Scientist: The target is the phosphohistidine phosphatase SixA from an Elusimicrobiota bacterium: MKGYMEIVFMRHANALSAREAGVHSDGERPLSENGVREAREAAEELAGRGFRPSAIVTSPLRRAMQTAQQAAAVFPGTDIHPEPGLASASDPAELAKSLIRDAAGPILVVGHHPAIGLMAAPFLGKAFSFSTAGFLRLAIAADGEVSVLDSRGCEEL

The starting design is an 89-residue minibinder: GLADVFRFVAEKAKKEPNGDPEQIKLLEKLADVVGKDPKEYKKYFLEFTVAVAKNPPDGDGFDHLIDVQVKQLKGEVTEEDFEEVKSKF

This is the structural model for those sequences.
């Protein structure tokens, strides 16, 4: 019996500036209307490809949380877990490894450029650039074999 | 083009009291090599990516800079894109 774990790395969707939103800090910047739509569309594409997360792990910043909320609407019953390290990480590669080590099943990880693109590096040996709501979906076998299952809006660096 | 954007962003960051010297230096290096030396561009862009991850700037300007860089990697970037990203700084 073969076991594997799936992880999706996703950059938060398009957000308003603090000025456009009338908020006082970067962490309060909400998604734009286009960002709400693109977050939902990205999650729907993942669902259409057969991805079923057991949890969504997200930066606690508003724009990432809202992206995760749009994804959760596509995956009913899936809990959202804030992870402060996704907002500001000194070692994104180590954070990625710890999230996989602790996961009970497939996870969706919502983070920020550029850290989200560095999180794939321990598994593929390269970093990626992401569009807003872009994603990279990996399967990681128990023996450490890594496959790219699909992607949207990301380019190898 | 993108070299001018990198230089513009570097100059703006130099004037900010919270500007990160490592990020500024890397932006200047990126401006010197983009479109001229693909190996050095990739090296400096990775270093810049790491520097930003360690000390993320406030605001949405860097989000827009990344969006333009991704468009350029896809061959989809326009002059309007360059002017738009500069307007965020």
């Amino acid at each position: 019996m073969k076991g594997y774990m799936e992880i999706v790395f996703m950059r938060h969707a398009n957000a308003l500036s603090a000025r456009e939103a009338g908020v006082h800090s970067d962490g309060e910047r909400p998604l734009s209307e286009n960002g709400v739509r693109e977050a939902r569309e990205a999650a729907e594409e993942l669902a259409g490809r057969g991805f079923r997360p057991s949890a969504i792990v997200t930066s606690p910043l508003r724009r990432a949380m809202q992206t995760a909320q749009q994804a959760a609407a596509v995956f009913p019953g899936t809990d959202i877990h804030p992870e402060p390290g996704l907002a500001s990480a000194s070692d994104p590669a180590e954070l990625a490894k710890s999230l996989i080590r602790d996961a009970a099943g497939p996870i969706l990880v919502v983070g920020h450029h550029p850290a989200i693109g560095l999180m794939a590096a321990p598994f593929l040996g390269k970093a990626f650039s992401f569009s807003t709501a872009g994603f990279l979906r990996l399967a990681i076998a128990a023996d450490g074999e890594v496959s790219v299952l699909d992607s949207r809006g990301c380019e190898e660096l | 083009g993108l070299a001018d954007v990198f230089r513009f962003v570097a100059e703006k960051a130099k004037k900010e009291p919270n500007g990160d010297p490592e990020q500024i230096k890397l932006l200047e290096k990126l401006a010197d090599v983009v479109g001229k030396d693909p190996k050095e561009y990739k090296k400096y862009f990775l270093e810049f990516t790491v520097a930003v991850a360690k000390n993320p700037p406030d605001g949405d300007g860097f989000d827009h800079l990344i969006d333009v860089q991704v468009k350029q990697l896809k061959g989809e970037v326009t002059e309007e894109d360059f002017e738009e990203v500069k307007s965020k700084f």

How does it sit?

Colleague: Mainly on its third and fourth helices. In helix 3, Thr49, Val50, Val52 and Ala53 cover a nonpolar patch formed by the target's Pro114, Ala115 and Leu118, while Phe45 rests on the target's Leu157. In helix 4, Asp63 and Asp67 form salt bridges with the target's Arg11, and Asp63 also reaches its Arg29. All these structures, and every change in binding, come from computation rather than laboratory measurement.

Scientist: What happens with Asp67→Trp in the binder?

Colleague: It is predicted to weaken binding. The salt bridge from helix 4 to the target's Arg11 needs a negative charge, which the bulky indole lacks. The mutant has no reliable placement, so charge loss and crowding are both possible causes.

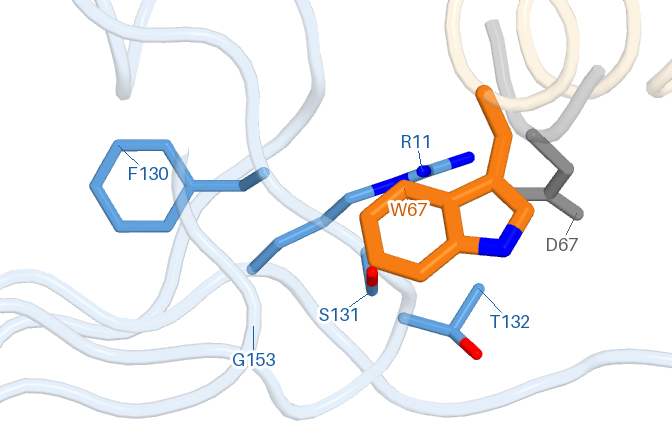
Asp67→Trp near the target's Arg11, Phe130 and Thr132, with the old side chain gray, the new one orange and target residues blue. In every panel, a dashed line is a polar contact in that particular model; a bond that most other predictions lack is treated as absent in the text.

Scientist: And Asp67→Glu?

Colleague: Predicted binding is essentially unchanged. Glutamate is one carbon longer but still pairs with the target's Arg11, although the binder's Lys74 loses touch with the target's Glu155. The starting design remains the best design so far.

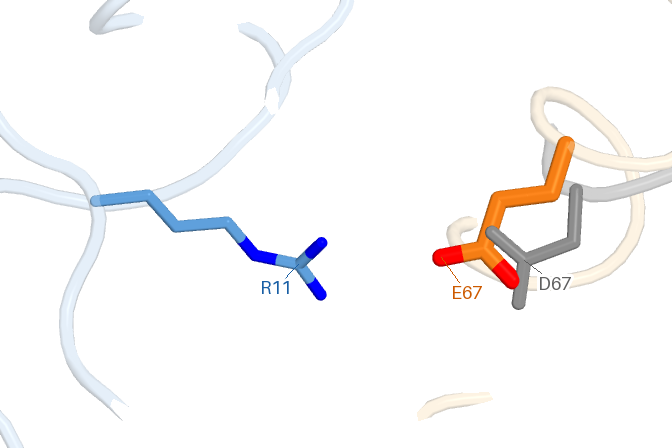
Asp67→Glu beside the target's Arg11.

Scientist: Suppose Asp67→Glu comes with Leu46→His and Val52→Ser.

Colleague: Together they are predicted to weaken binding, and the binder's position becomes uncertain. In helix 3, Leu46 grazes the target's Leu118 and Ala127, and Val52 lies against its Pro114. Since Glu67 alone is tolerated, I suspect the polar replacements suit that greasy surface poorly, but I can't separate them.

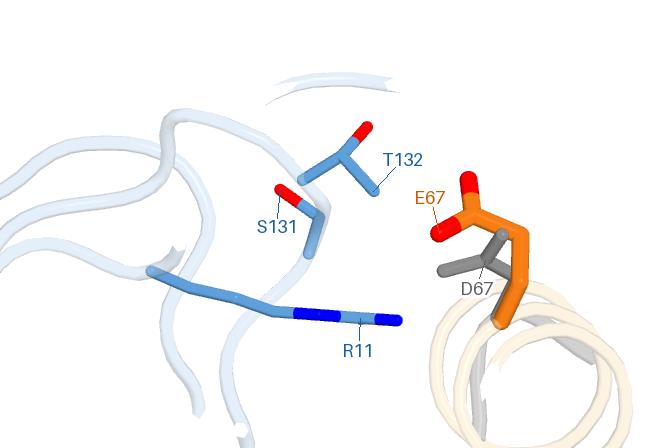
Asp67→Glu with the target's Arg11, Ser131 and Thr132.

Scientist: What about Gln23→Ile?

Colleague: This swap is predicted to strengthen binding, and it carries forward into the best design so far. Position 23, in helix 2, makes no lasting contact with the target as either residue, so the contacts don't explain the gain.

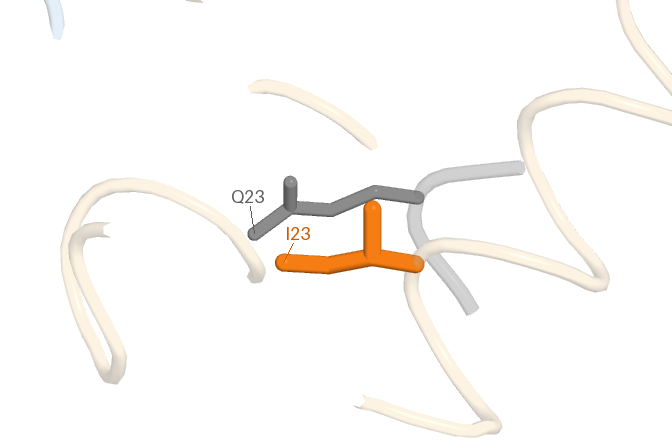
Gln23→Ile, with no target residue close enough to show.

Scientist: How does Ala53→Phe fare?

Colleague: The prediction is that it weakens binding sharply. Ala53 sets its methyl group against the target's Ala115, and with phenylalanine no dependable complex emerges. Probably the helix sits too close there to admit a ring.

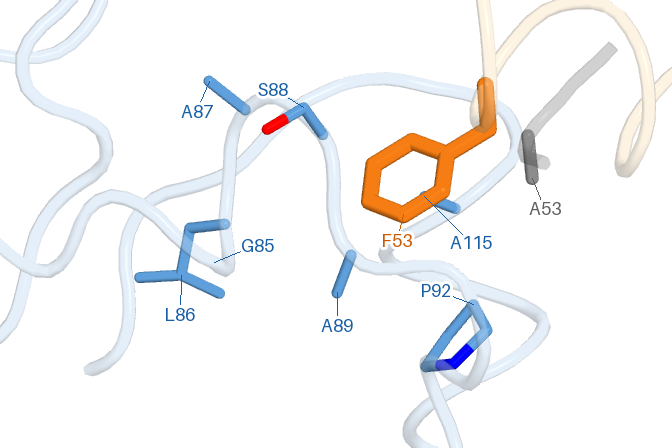
Ala53→Phe among the target's Ala89, Pro92 and Ala115.

Scientist: Take Lys54→Glu, Asp67→Asn and Val70→Arg together.

Colleague: They are predicted to weaken binding greatly, leaving no clear docking position. Lys54 skims the target's Ser88 to Ser90, Asp67 pairs with its Arg11, and Val70 leans on its Ser129. Removing an acid while adding a positive charge one helical turn away could be costly near Arg11, though no swap is isolated.

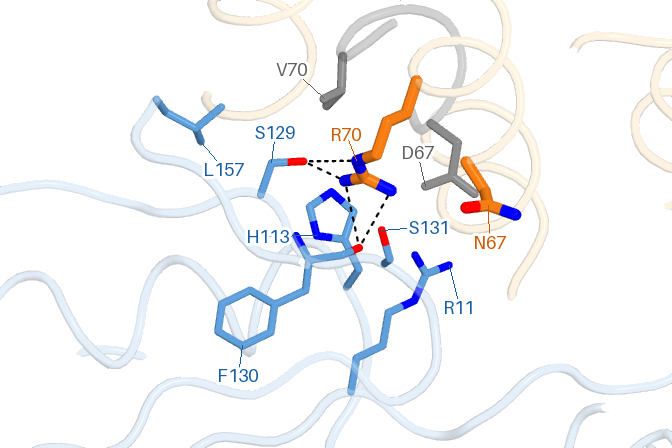
Val70→Arg and Asp67→Asn near the target's Arg11, Ser129 and Leu157.

Scientist: And Asp60→Asn, Asp67→Glu and Leu73→Asn?

Colleague: This helix 4 combination is predicted to weaken binding. Asp60's salt bridge to the target's Arg29 dwindles to a faint touch, and position 73 loses its light contact with the target's Leu157. The binder's Phe45 and Val70 also lose their packing. Those losses may outweigh Glu67 holding the target's Arg11 and Asp63 regaining a bridge to it.

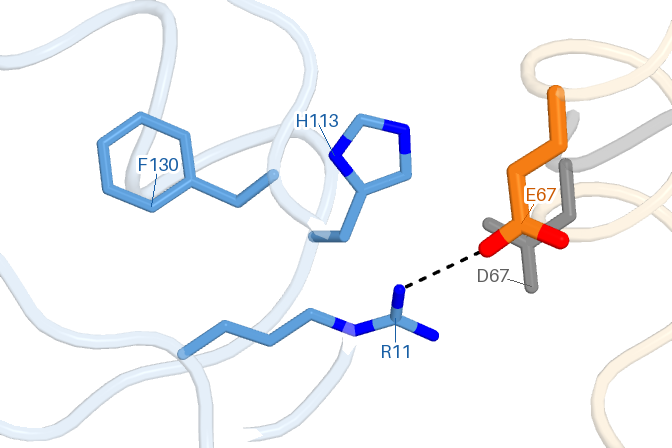
Asp67→Glu with the target's Arg11, His113 and Phe130.

Scientist: What does Asp63→Lys do?

Colleague: It is expected to weaken binding severely. In the best design so far, Asp63 rests against the target's His113, near Arg11. The mutant can't be placed with confidence, plausibly because a long, positive side chain fits badly beside an arginine.

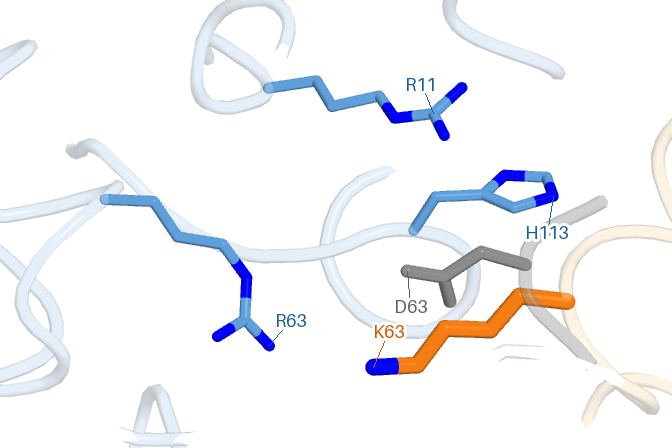
The binder's Asp63→Lys near the target's Arg11, Arg63 and His113.

Scientist: How about Val52→Phe, Ala53→Leu and Asp58→Ser?

Colleague: Predicted binding weakens drastically, with no trustworthy arrangement. Serine removes a possible repulsion between the binder's loop residue Asp58 and the target's Asp26. But the other swaps add bulk where Val52 and Ala53 meet the target's Pro114 and Ala115. Crowding would fit the Phe53 result, without proving which swap is responsible.

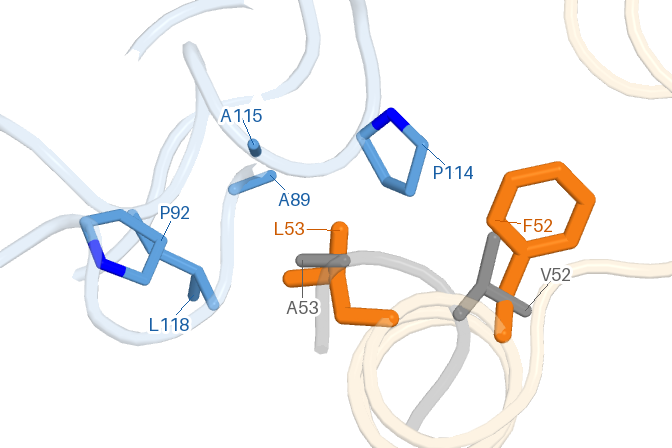
Ala53→Leu and Val52→Phe near the target's Pro114, Ala115 and Leu118.

Scientist: What comes of Ala53→Ile, Asp63→Gly and Lys74→Asn?

Colleague: These are predicted to weaken binding heavily, and the complex is poorly defined. The original residues touch the target's Ala115, His113 and Glu155, respectively. Isoleucine may crowd the interface, glycine may loosen helix 4, and asparagine gives up a charge that complements Glu155. Any could contribute.

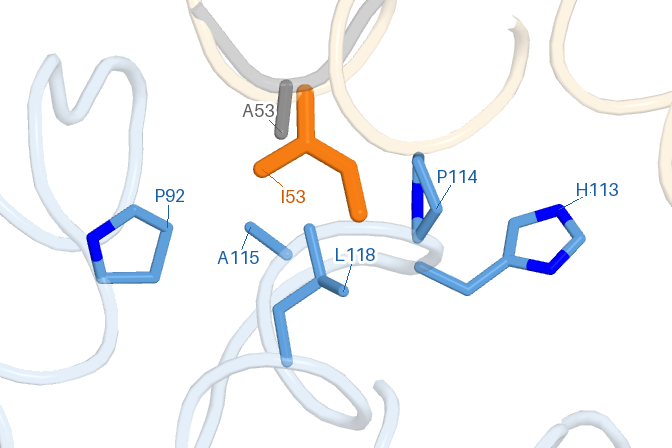
Ala53→Ile near the target's Pro92, Pro114 and Ala115.

Scientist: And Asp67→Lys alone?

Colleague: That is predicted to weaken binding steeply. A salt bridge with the target's Arg11 gives way to a likely repulsion, and the binder finds no convincing position. With the tryptophan and glutamate results, this suggests position 67 favors an acid.

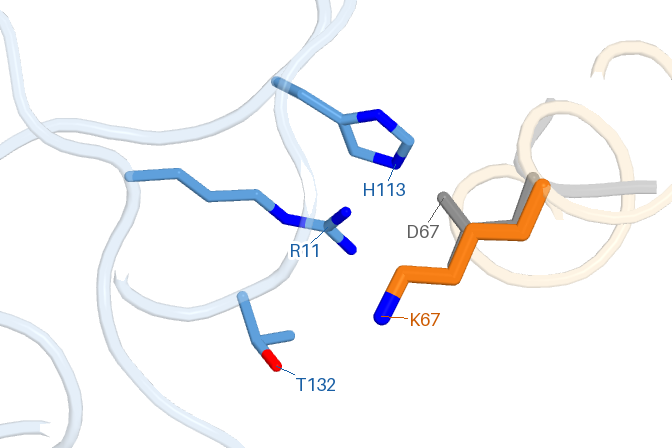
Asp67→Lys near the target's Arg11, His113 and Thr132.

Scientist: What about Asp63→Tyr?

Colleague: Tyrosine is predicted to weaken binding by a wide margin. Aspartate fits against the target's His113, whereas this mutant has no well-defined fit. Lysine and tyrosine are both much larger than aspartate, so space may matter here.

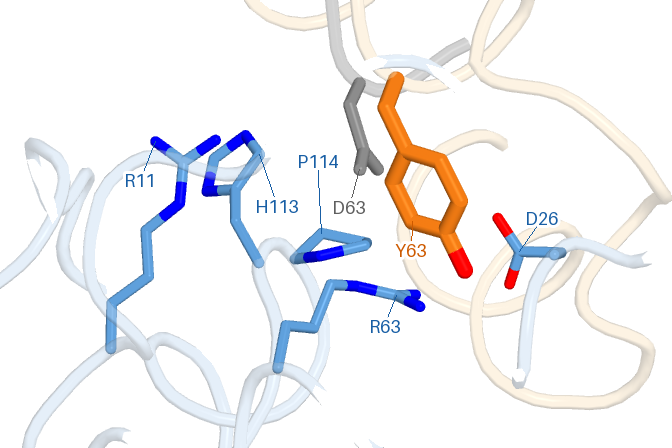
Asp63→Tyr near the target's Arg11, His113 and Pro114.

Scientist: How does Lys54→Leu compare?

Colleague: Binding is predicted to stay about level. Lysine, in helix 3, only brushes the target's loop from Ser88 to Ser90. Leucine packs against Ser90, and the binder's Ala53 picks up the target's Pro114, but the added contact brings no evident benefit. Lys54 stays.

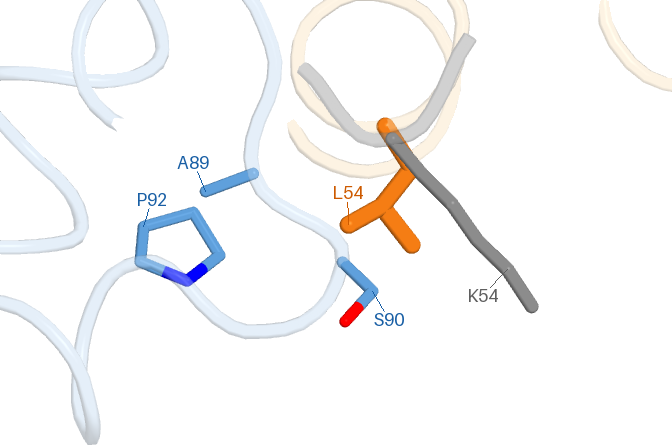
Lys54→Leu beside the target's Ala89, Ser90 and Pro92.

Scientist: Consider Phe6→Leu, Pro21→Glu and Lys25→Asn.

Colleague: The trio is predicted to strengthen binding, so all three join Ile23 in the best design so far. They lie in helices 1 and 2, with no consistent target contact before or after. An effect on the binder's own fold is conceivable, but the interface offers no explanation.

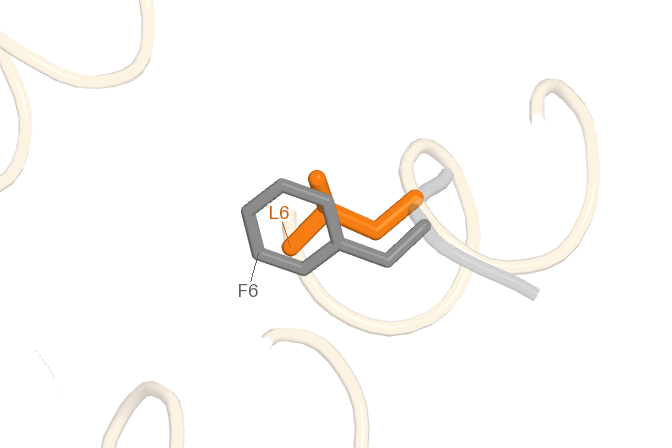
Phe6→Leu, with no target residue near enough to draw.

Scientist: And Thr49→Leu?

Colleague: Leucine is predicted to strengthen binding and is kept. Both side chains pack from helix 3 against the target's Pro114. Leucine has no hydroxyl to bury and reaches farther, so its shape probably suits this nonpolar patch better.

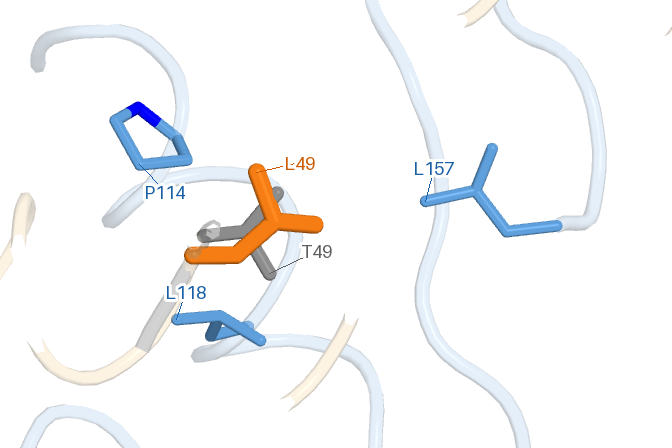
Thr49→Leu with the target's Pro114, Leu118 and Leu157.

Scientist: What of Asp63→Asn, Asp67→Glu and Phe82→Leu?

Colleague: They are predicted to strengthen binding, and this becomes the best design so far. Both aspartates bridge to the target's Arg11 beforehand, yet Asn63 and Glu67 only graze it, with Asn63 also brushing His113 and Pro114. The binder's Val70 shifts from the target's Ser129 to Leu157, and Lys74 loses its packing on the target's Glu155. Position 82, in helix 5, stays off the interface. The contacts don't clearly account for the gain, and no single swap can take the credit.

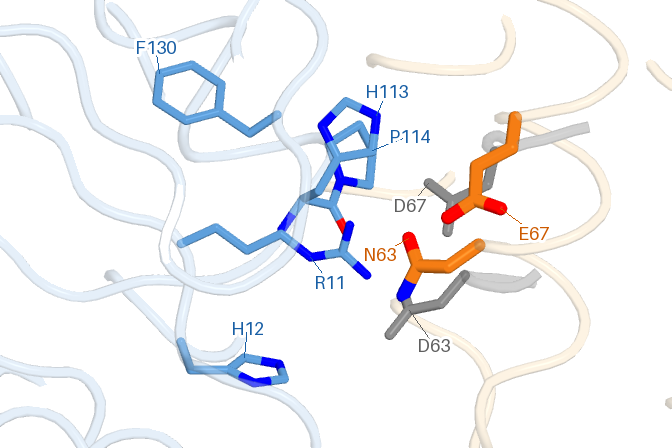
Asp63→Asn and Asp67→Glu near the target's Arg11, His113 and Pro114.

Scientist: What does Leu49→Ile do?

Colleague: It is predicted to weaken binding dramatically, which the contacts don't explain. Both isomers pack on the target's Pro114 and Leu118, and the mutant even gains contacts, from Leu46 to the target's Leu157 and from Glu67 to its Arg11. Isoleucine, like threonine, branches next to the backbone, which may suit this helical position less well.

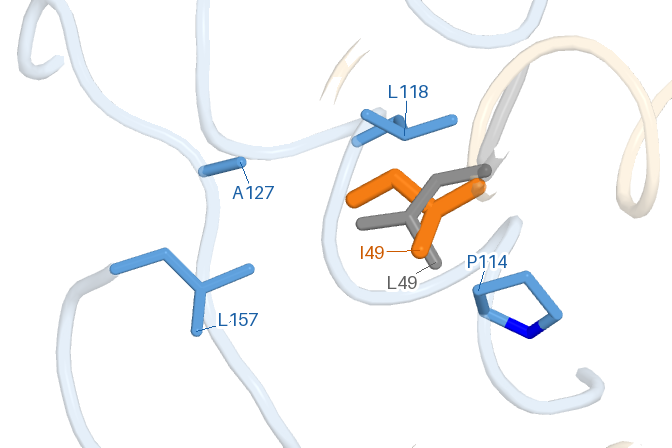
Leu49→Ile near the target's Pro114, Leu118 and Ala127.

Scientist: And Val70→Leu?

Colleague: Here the swap is predicted to weaken binding. Either residue packs from helix 4 onto the target's Leu157, so no lost contact explains it. Perhaps the extra bulk fits less comfortably. Val70 stays.

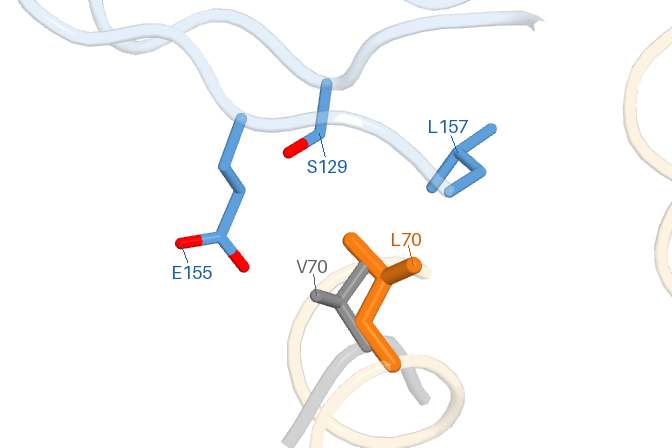
Val70→Leu near the target's Ser129, Glu155 and Leu157.

Scientist: Which design is best overall?

Colleague: The one carrying Phe6→Leu, Pro21→Glu, Gln23→Ile, Lys25→Asn, Thr49→Leu, Asp63→Asn, Asp67→Glu and Phe82→Leu. It is predicted to bind far more strongly than the start, with a confidently modelled interface.

Its sequence is: GLADVLRFVAEKAKKEPNGDEEIINLLEKLADVVGKDPKEYKKYFLEFLVAVAKNPPDGDGFNHLIEVQVKQLKGEVTEEDLEEVKSKF

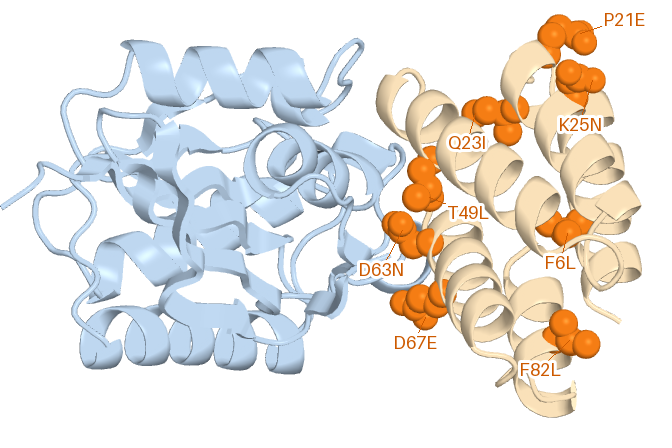
The final complex, with the target pale blue, the binder pale orange and the changed side chains as orange spheres.

Scientist: So what does this target want from a binder?

Colleague: The predictions favor well-fitted nonpolar side chains on helix 3: leucine at 49 against the target's Pro114 and Leu118, valine at 52 on Pro114, and a small alanine at 53 on Ala115. Ile66 also covers the target's Pro114, while Phe45 and Val70 hold its Leu157.

Around that core, the binder's Asp60 pairs with the target's Arg29, and Lys74 with its Glu155. The backbones of binder residues 53, 54 and 59 hydrogen-bond to the target's Ala89, Ser88 and Asp26. Near the target's Arg11, the predictions favor a compact polar residue at 63 and an acid at 67, though neither needs a firm salt bridge. They argue against lysine or large aromatics at those two positions, extra bulk at 53 or 70, and isoleucine in place of leucine at 49.